Scientist: The target is a MoaF-related domain-containing protein from Streptomyces.

Target sequence: MDTIGQTWAVDFGVDTPLGAGPFVATIRFDSTSKAVIVVTKGPGTLQGLTQNITYTSTRLRPCQYAITWHEPKTGAYVTQVEDFTARRVYDNILYGTKFFHMTGKLSRVR

Starting binder sequence: SKEEIYEKAQDLYIAVLKLILTEDNPNEKEDIKELNEIVEKFKKTGDLEEAKKSLFKLLRKVKKDVDDTEAVDEVMEAVR

Co-folded model of the target and the binder:
């Protein structure tokens, strides 16, 4: 599956480790290693947070990928399993000394 | 510019969030809720001085509970 040139949204629901309320992010895949992440709904001032990332992708099986990146603005280290068949994301985040797990629903934006 | 001001506000929010989200903070959830309430009130009122005052109050509470008090002091200086 080729996601280059596509934008996908991940909806993490309304109860995340970062606070109550909707948390939604989009990923725009610009190349095999470059993407833009935007928090489109989030608590506090996280809404609108935009990061240019360099990511690494490993295909686990058809339409399922493990991708990893470092976030320049938050300092977080992120590994996601993205399952485009099940439309699920399994998100693992190292933030400072805290390690978080979140799951989300994946949908195509454009 | 407005973009630069918003980016600085995001940087500060992220820095405060890092201080709250530590293993040695027993009030993590309550502090996150308070932080987000400060931001929502500021969005509604535009009262920057009240937001700063409330944020200093929150950071003083966090400082009592965490091991890295120098990190908290650095963020408190950035709020000025």

Colleague: All structures and outcomes here are computed predictions, with no lab measurement behind them.

Scientist: Is the variant changing the binder's leucine 17 to threonine worth synthesizing for tighter binding?

Colleague: No, it is predicted to bind far worse. Leu17, in the first helix, rests against the target's Tyr95, and with threonine no reliable complex emerges. A shorter, more polar side chain probably covers that aromatic ring poorly. The starting binder remains the working design.

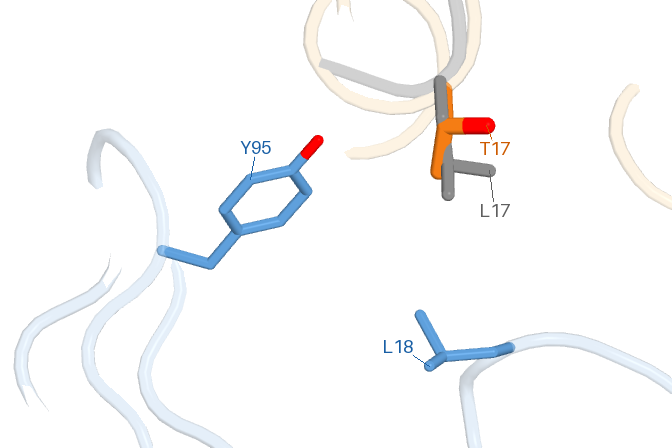
Leucine 17 to threonine beside the target's Leu18 and Tyr95, with the old side chain gray, the new one orange and target residues blue. Only one of the repeated predictions is pictured each time, with dashes for its possible hydrogen bonds; the text counts only contacts that most of the models share.

Scientist: What does glutamate 28 to arginine do to binding?

Colleague: It weakens predicted binding sharply. Glu28, in the binder's second helix, forms a salt bridge with the target's Lys98. The variant has no dependable placement, plausibly because reversing the charge turns attraction into repulsion. Glu28 stays.

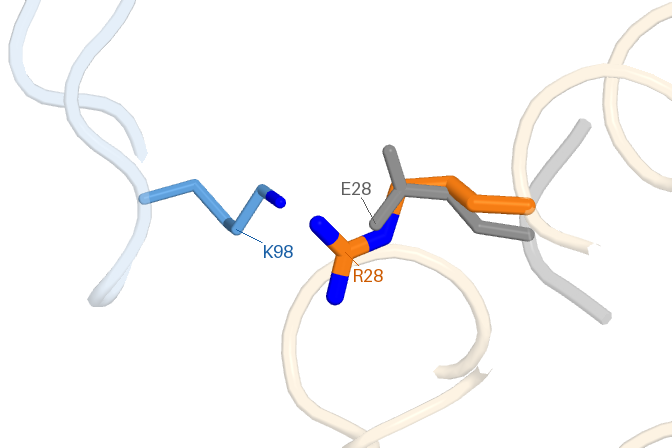
Glutamate 28 to arginine, with the target's Lys98.

Scientist: Does the glutamate 23 to aspartate variant hold the target more tightly?

Colleague: Seemingly not; its modelled grip loosens greatly, leaving its position uncertain. Glu23 sits in a binder loop and only grazes the target's Thr97 and Lys98. Aspartate keeps the charge on a shorter side chain, and such faint contacts don't explain so large a loss. The replacement is dropped.

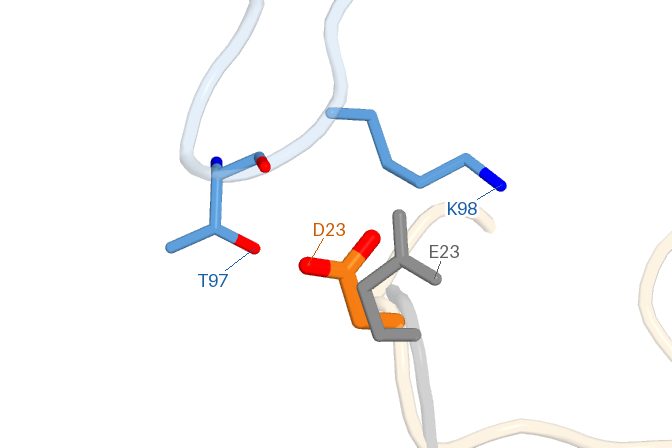
Glutamate 23 to aspartate, with the target's Thr97 and Lys98.

Scientist: Before I put lysine 18 to arginine on the order sheet, does it hurt binding?

Colleague: No, it is predicted to help. Lys18, in the binder's first helix, hydrogen-bonds to the backbone of the target's Thr74 and lies against Tyr95. Arginine does both and also reaches the target's Gly96. Its broad, flat guanidinium group may cover this surface better while still offering hydrogen-bond donors. This variant becomes the working design.

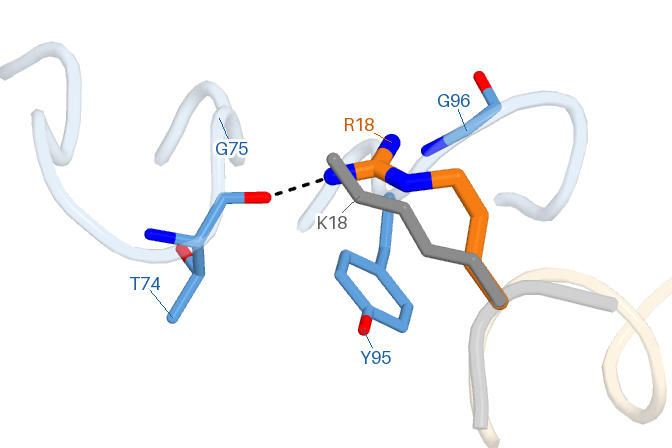
Lysine 18 to arginine, with the target's Thr74, Gly75, Tyr95 and Gly96.

Scientist: Is tyrosine 13 to phenylalanine worth making?

Colleague: No, expect much weaker binding. Tyr13, in the first helix, lies against the target's Gly44 and Leu46, whereas phenylalanine merely brushes Thr45. The binder's Tyr6 and Gln10 also lose contacts with Thr45, although its Leu35 gains one. Only a hydroxyl is removed, so I infer that it helps seat the ring against this target loop. Tyr13 stays.

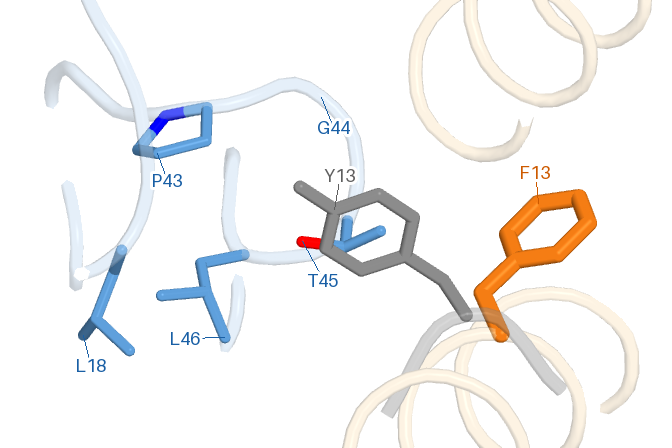
Tyrosine 13 to phenylalanine, with the target's Leu18 and Pro43 through Leu46.

Scientist: With Arg18 in place, what does glutamate 28 to arginine do?

Colleague: It weakens binding in the prediction. This time the arginine can be placed, and it sits close to the target's Lys98. Neighboring positive charges replace the salt bridge, which supports the idea of repulsion. The working design keeps glutamate.

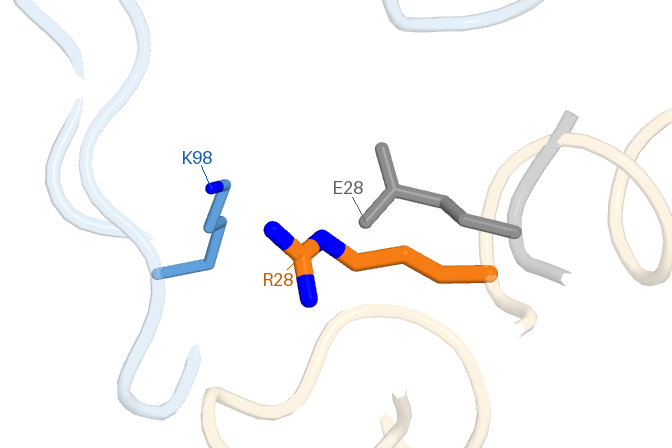
Glutamate 28 to arginine near the target's Lys98.

Scientist: Does the leucine 21 to methionine variant hold on more tightly?

Colleague: Seemingly yes, as modelled. Leu21, in the loop after the binder's first helix, touches the target's Tyr95 and Phe100. Methionine keeps those and extends to the target's Pro17, Leu18 and Lys98. Being long, flexible and unbranched, it probably fits this largely hydrophobic patch more fully. Met21 joins Arg18 in the working design.

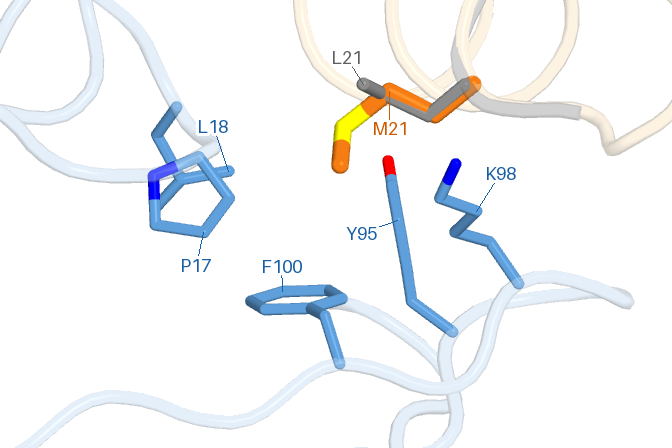
Leucine 21 to methionine, with the target's Pro17, Leu18, Tyr95, Lys98 and Phe100.

Scientist: Before I order threonine 22 to serine, does it hurt binding?

Colleague: Yes, predicted binding suffers badly. Thr22, in the same binder loop, just skims the target's Thr97, and serine makes no lasting contact. The binder's Ile14 also slips off the target's Tyr95. Threonine's methyl group may help shape the loop, though the contacts don't establish that. Thr22 stays.

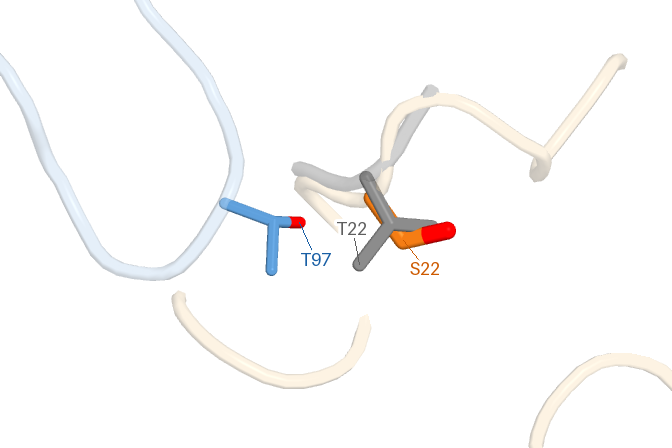
Threonine 22 to serine, with the target's Thr97.

Scientist: Is arginine 60 to glutamate worth synthesizing for a tighter binder?

Colleague: Probably not; computed binding looks about the same. Position 60 is in the binder's third helix, and neither side chain engages the target consistently. That probably explains why even a charge reversal is tolerated. It isn't carried forward.

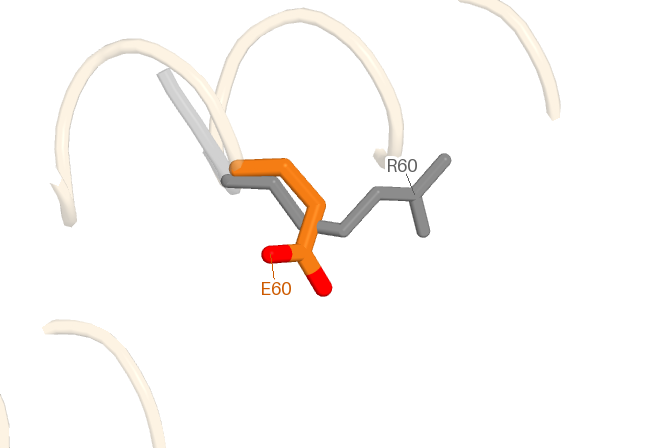
Arginine 60 to glutamate, with no target residue near enough to draw.

Scientist: What does lysine 43 to serine do?

Colleague: It greatly weakens predicted binding. Lys43, in the binder's second helix, hydrogen-bonds to the backbone of the target's Gly44. With serine the binder docks differently, and this position meets the target's Phe99 instead. Serine is presumably too short to keep a bond that helps set the orientation. Lys43 stays.

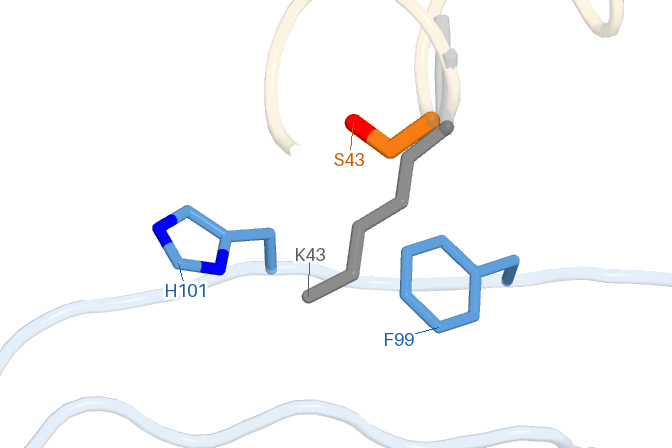
Lysine 43 to serine, with the target's Phe99 and His101.

Scientist: Does the arginine 18 to glutamate variant grip more tightly?

Colleague: Seemingly not; its predicted hold is far looser, with no trustworthy docking. The binder's Arg18 hydrogen-bonds to the target's Thr74 backbone, lies against Tyr95 and Gly96, and bonds to Tyr95 through its own backbone. Glutamate's negative side chain cannot donate a hydrogen bond to a backbone carbonyl, a likely reason for the loss. Arg18 stays.

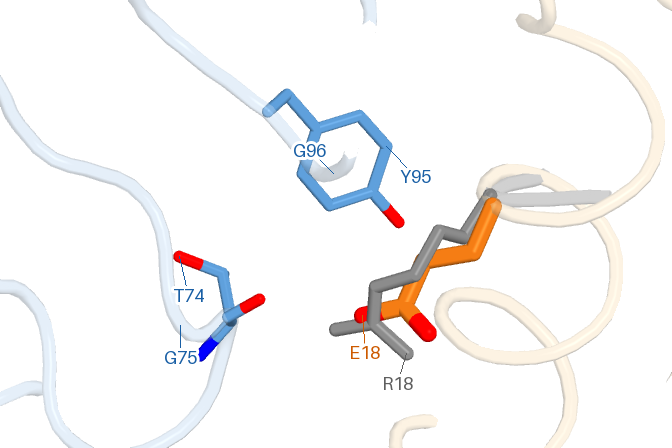
Arginine 18 to glutamate, with the target's Thr74, Gly75, Tyr95 and Gly96.

Scientist: Before glutamate 7 to isoleucine goes on the order sheet, does it hurt binding?

Colleague: Yes, expected binding drops steeply, and the model can't settle on a complex. Glu7, in the first helix, forms a salt bridge with the target's Lys73 in the starting binder but hardly reaches it in the working design. Isoleucine may forfeit some charge attraction, yet that slight contact doesn't account for the size of the drop. Glu7 stays.

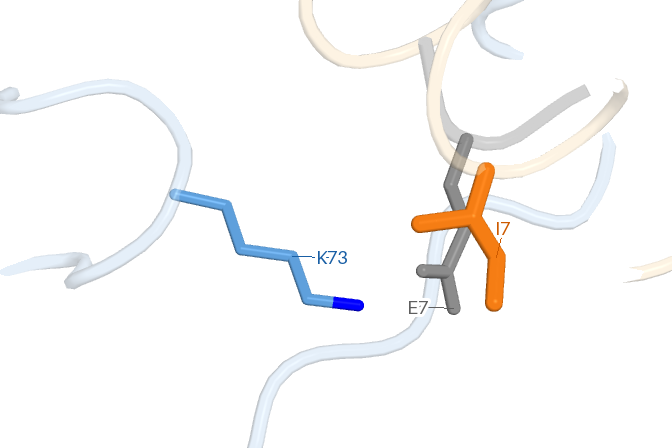
Glutamate 7 to isoleucine, with the target's Lys73.

Scientist: Now that Met21 is present, is glutamate 28 to arginine worth making?

Colleague: No, it is predicted to bind much worse. Glu28 still pairs with the target's Lys98, and the arginine variant finds no convincing fit. The gains at binder positions 18 and 21 apparently don't compensate for the wrong charge here, so glutamate remains.

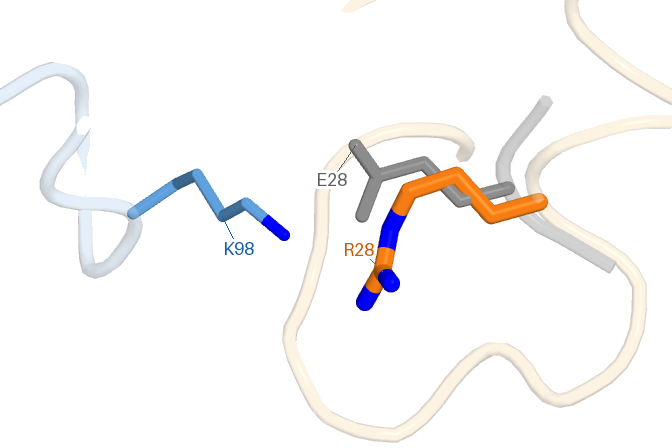
Glutamate 28 to arginine, shown with the target's Lys98.

Scientist: What does arginine 18 to threonine do to binding?

Colleague: It severely weakens modelled binding, and the binder can't be placed with any certainty. Threonine can donate a hydrogen bond, but is probably too short to reach the target's Thr74 backbone or to cover Tyr95 and Gly96 as arginine does. Avoiding a negative charge seems insufficient here. The replacement is set aside.

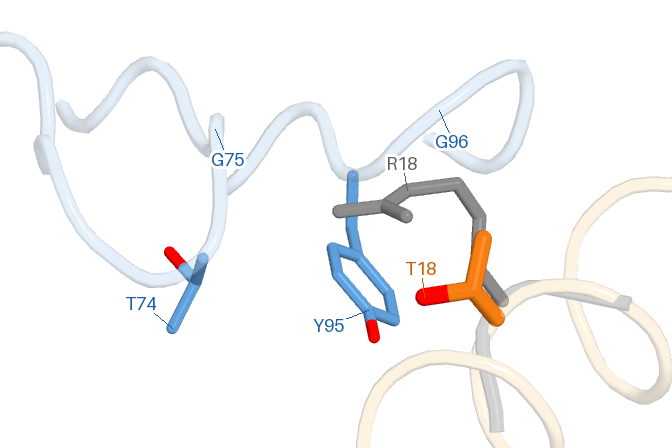
Arginine 18 to threonine, with the target's Thr74, Gly75, Tyr95 and Gly96.

Scientist: Does the tyrosine 6 to methionine variant hold on more tightly?

Colleague: Seemingly not; its computed grip stays similar. Tyr6, early in the binder's first helix, hydrogen-bonds to the backbone of the target's Thr45 and Gln47 and leans on Thr45. Methionine keeps none of this, so those contacts appear dispensable: a hydrogen bond in a model needn't contribute much. With nothing gained, Tyr6 stays.

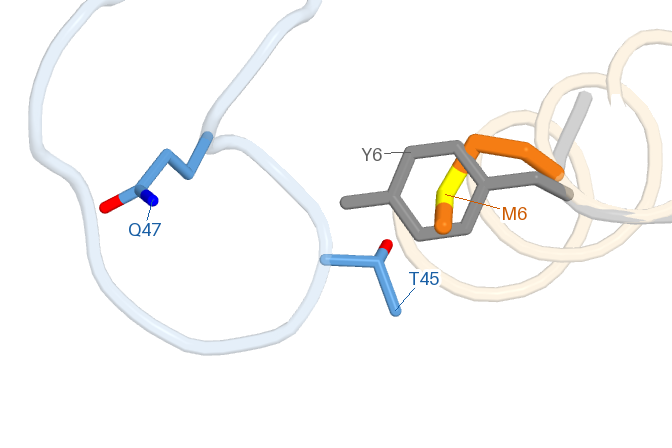
Tyrosine 6 to methionine, with the target's Thr45 and Gln47.

Scientist: Before I order glutamine 10 to threonine, does it hurt binding?

Colleague: Yes, predicted binding suffers heavily, and no credible arrangement appears. Gln10, a helical turn beyond Tyr6, hydrogen-bonds to the target's Thr45 backbone and nestles against Thr45 and Leu49. Threonine probably lacks the reach to do both, and its branching suits a helix less well. Gln10 stays.

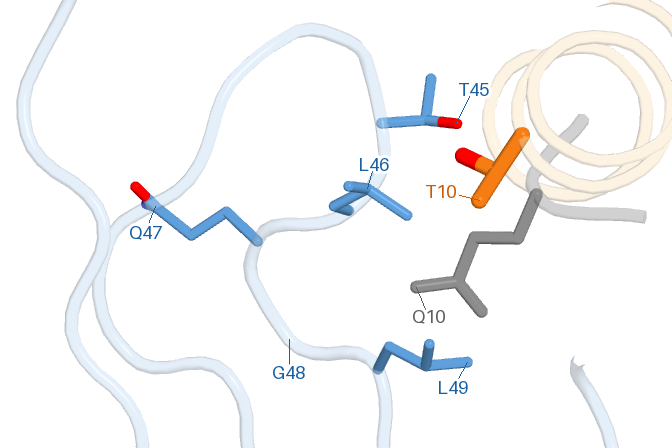
Glutamine 10 to threonine, with the target's Thr45 through Leu49.

Scientist: Is valine 39 to alanine worth synthesizing?

Colleague: Yes, likely worth it, since predicted binding improves. Both side chains touch the target's Gly44 from the binder's second helix, so the contact changes lie elsewhere. The binder's Asn36 gains a hydrogen bond to the target's Leu18 backbone, its Phe42 meets Thr45, and its Ile14 meets Leu46. Meanwhile Ile14 no longer presses on the target's Tyr95, and Tyr6 loses its bond to Thr45. The smaller side chain may let the helix settle closer to the target. Ala39 enters the working design.

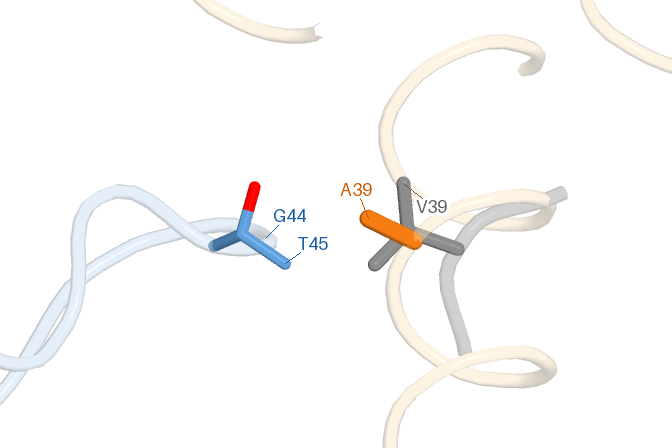
Valine 39 to alanine, with the target's Gly44 and Thr45.

Scientist: With Ala39 present, what does arginine 18 to threonine do?

Colleague: It again weakens predicted binding greatly, giving no reliable complex. The binder's Arg18 still bonds to the target's Thr74 backbone and both bonds to and rests on Tyr95. Threonine's short reach remains the likely problem, so arginine stays.

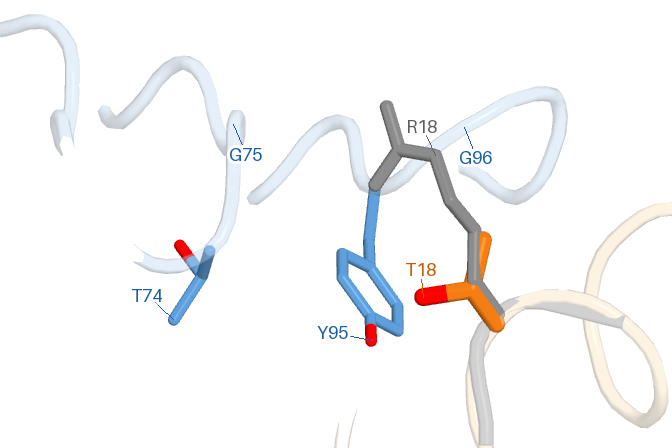
Arginine 18 to threonine near the target's Thr74, Gly75, Tyr95 and Gly96.

Scientist: Which design comes out best overall?

Colleague: The one combining lysine 18 to arginine, leucine 21 to methionine and valine 39 to alanine. It is predicted to bind far better than the starting binder, with a confidently modelled interface.

Final binder sequence: SKEEIYEKAQDLYIAVLRLIMTEDNPNEKEDIKELNEIAEKFKKTGDLEEAKKSLFKLLRKVKKDVDDTEAVDEVMEAVR

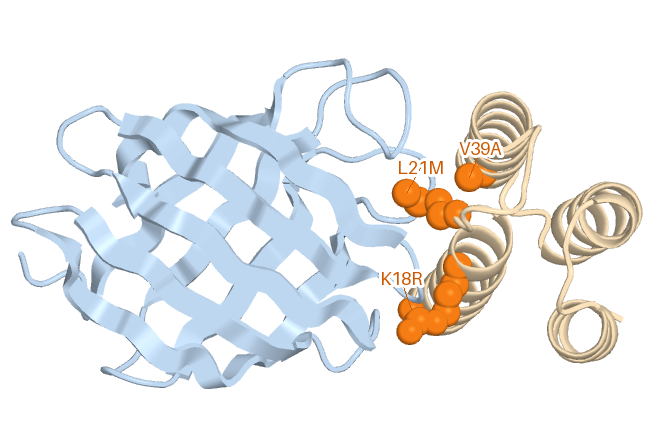
The final complex, with the target pale blue, the binder pale orange and the side chains that differ from the start as orange spheres.

Scientist: So what does this target want from a binder?

Colleague: Around the target's Tyr95, Leu18 and Phe100, the predictions favor hydrophobic cover from the binder's Leu17 and a flexible Met21. Binder position 18 needs a long, positive hydrogen-bond donor for the target's Thr74 backbone, with arginine preferred to lysine. Position 28 needs a negative charge facing the target's Lys98.

Along the target's loop from Gly44 to Leu46, they favor the binder's Gln10 and Lys43 for reaching the backbone, Tyr13 with its hydroxyl, and a small alanine at 39. The binder's Ile14, Asn36 and Phe42 also make contact, but no variant tests them. Positions 6 and 60 tolerate the replacements tried.

The predictions argue against short side chains at binder positions 10, 17, 18 and 43, and against reversing the charge at 18 or 28. They also favor keeping Glu7, Thr22 and Glu23, where replacements are costly even though those residues scarcely touch the target.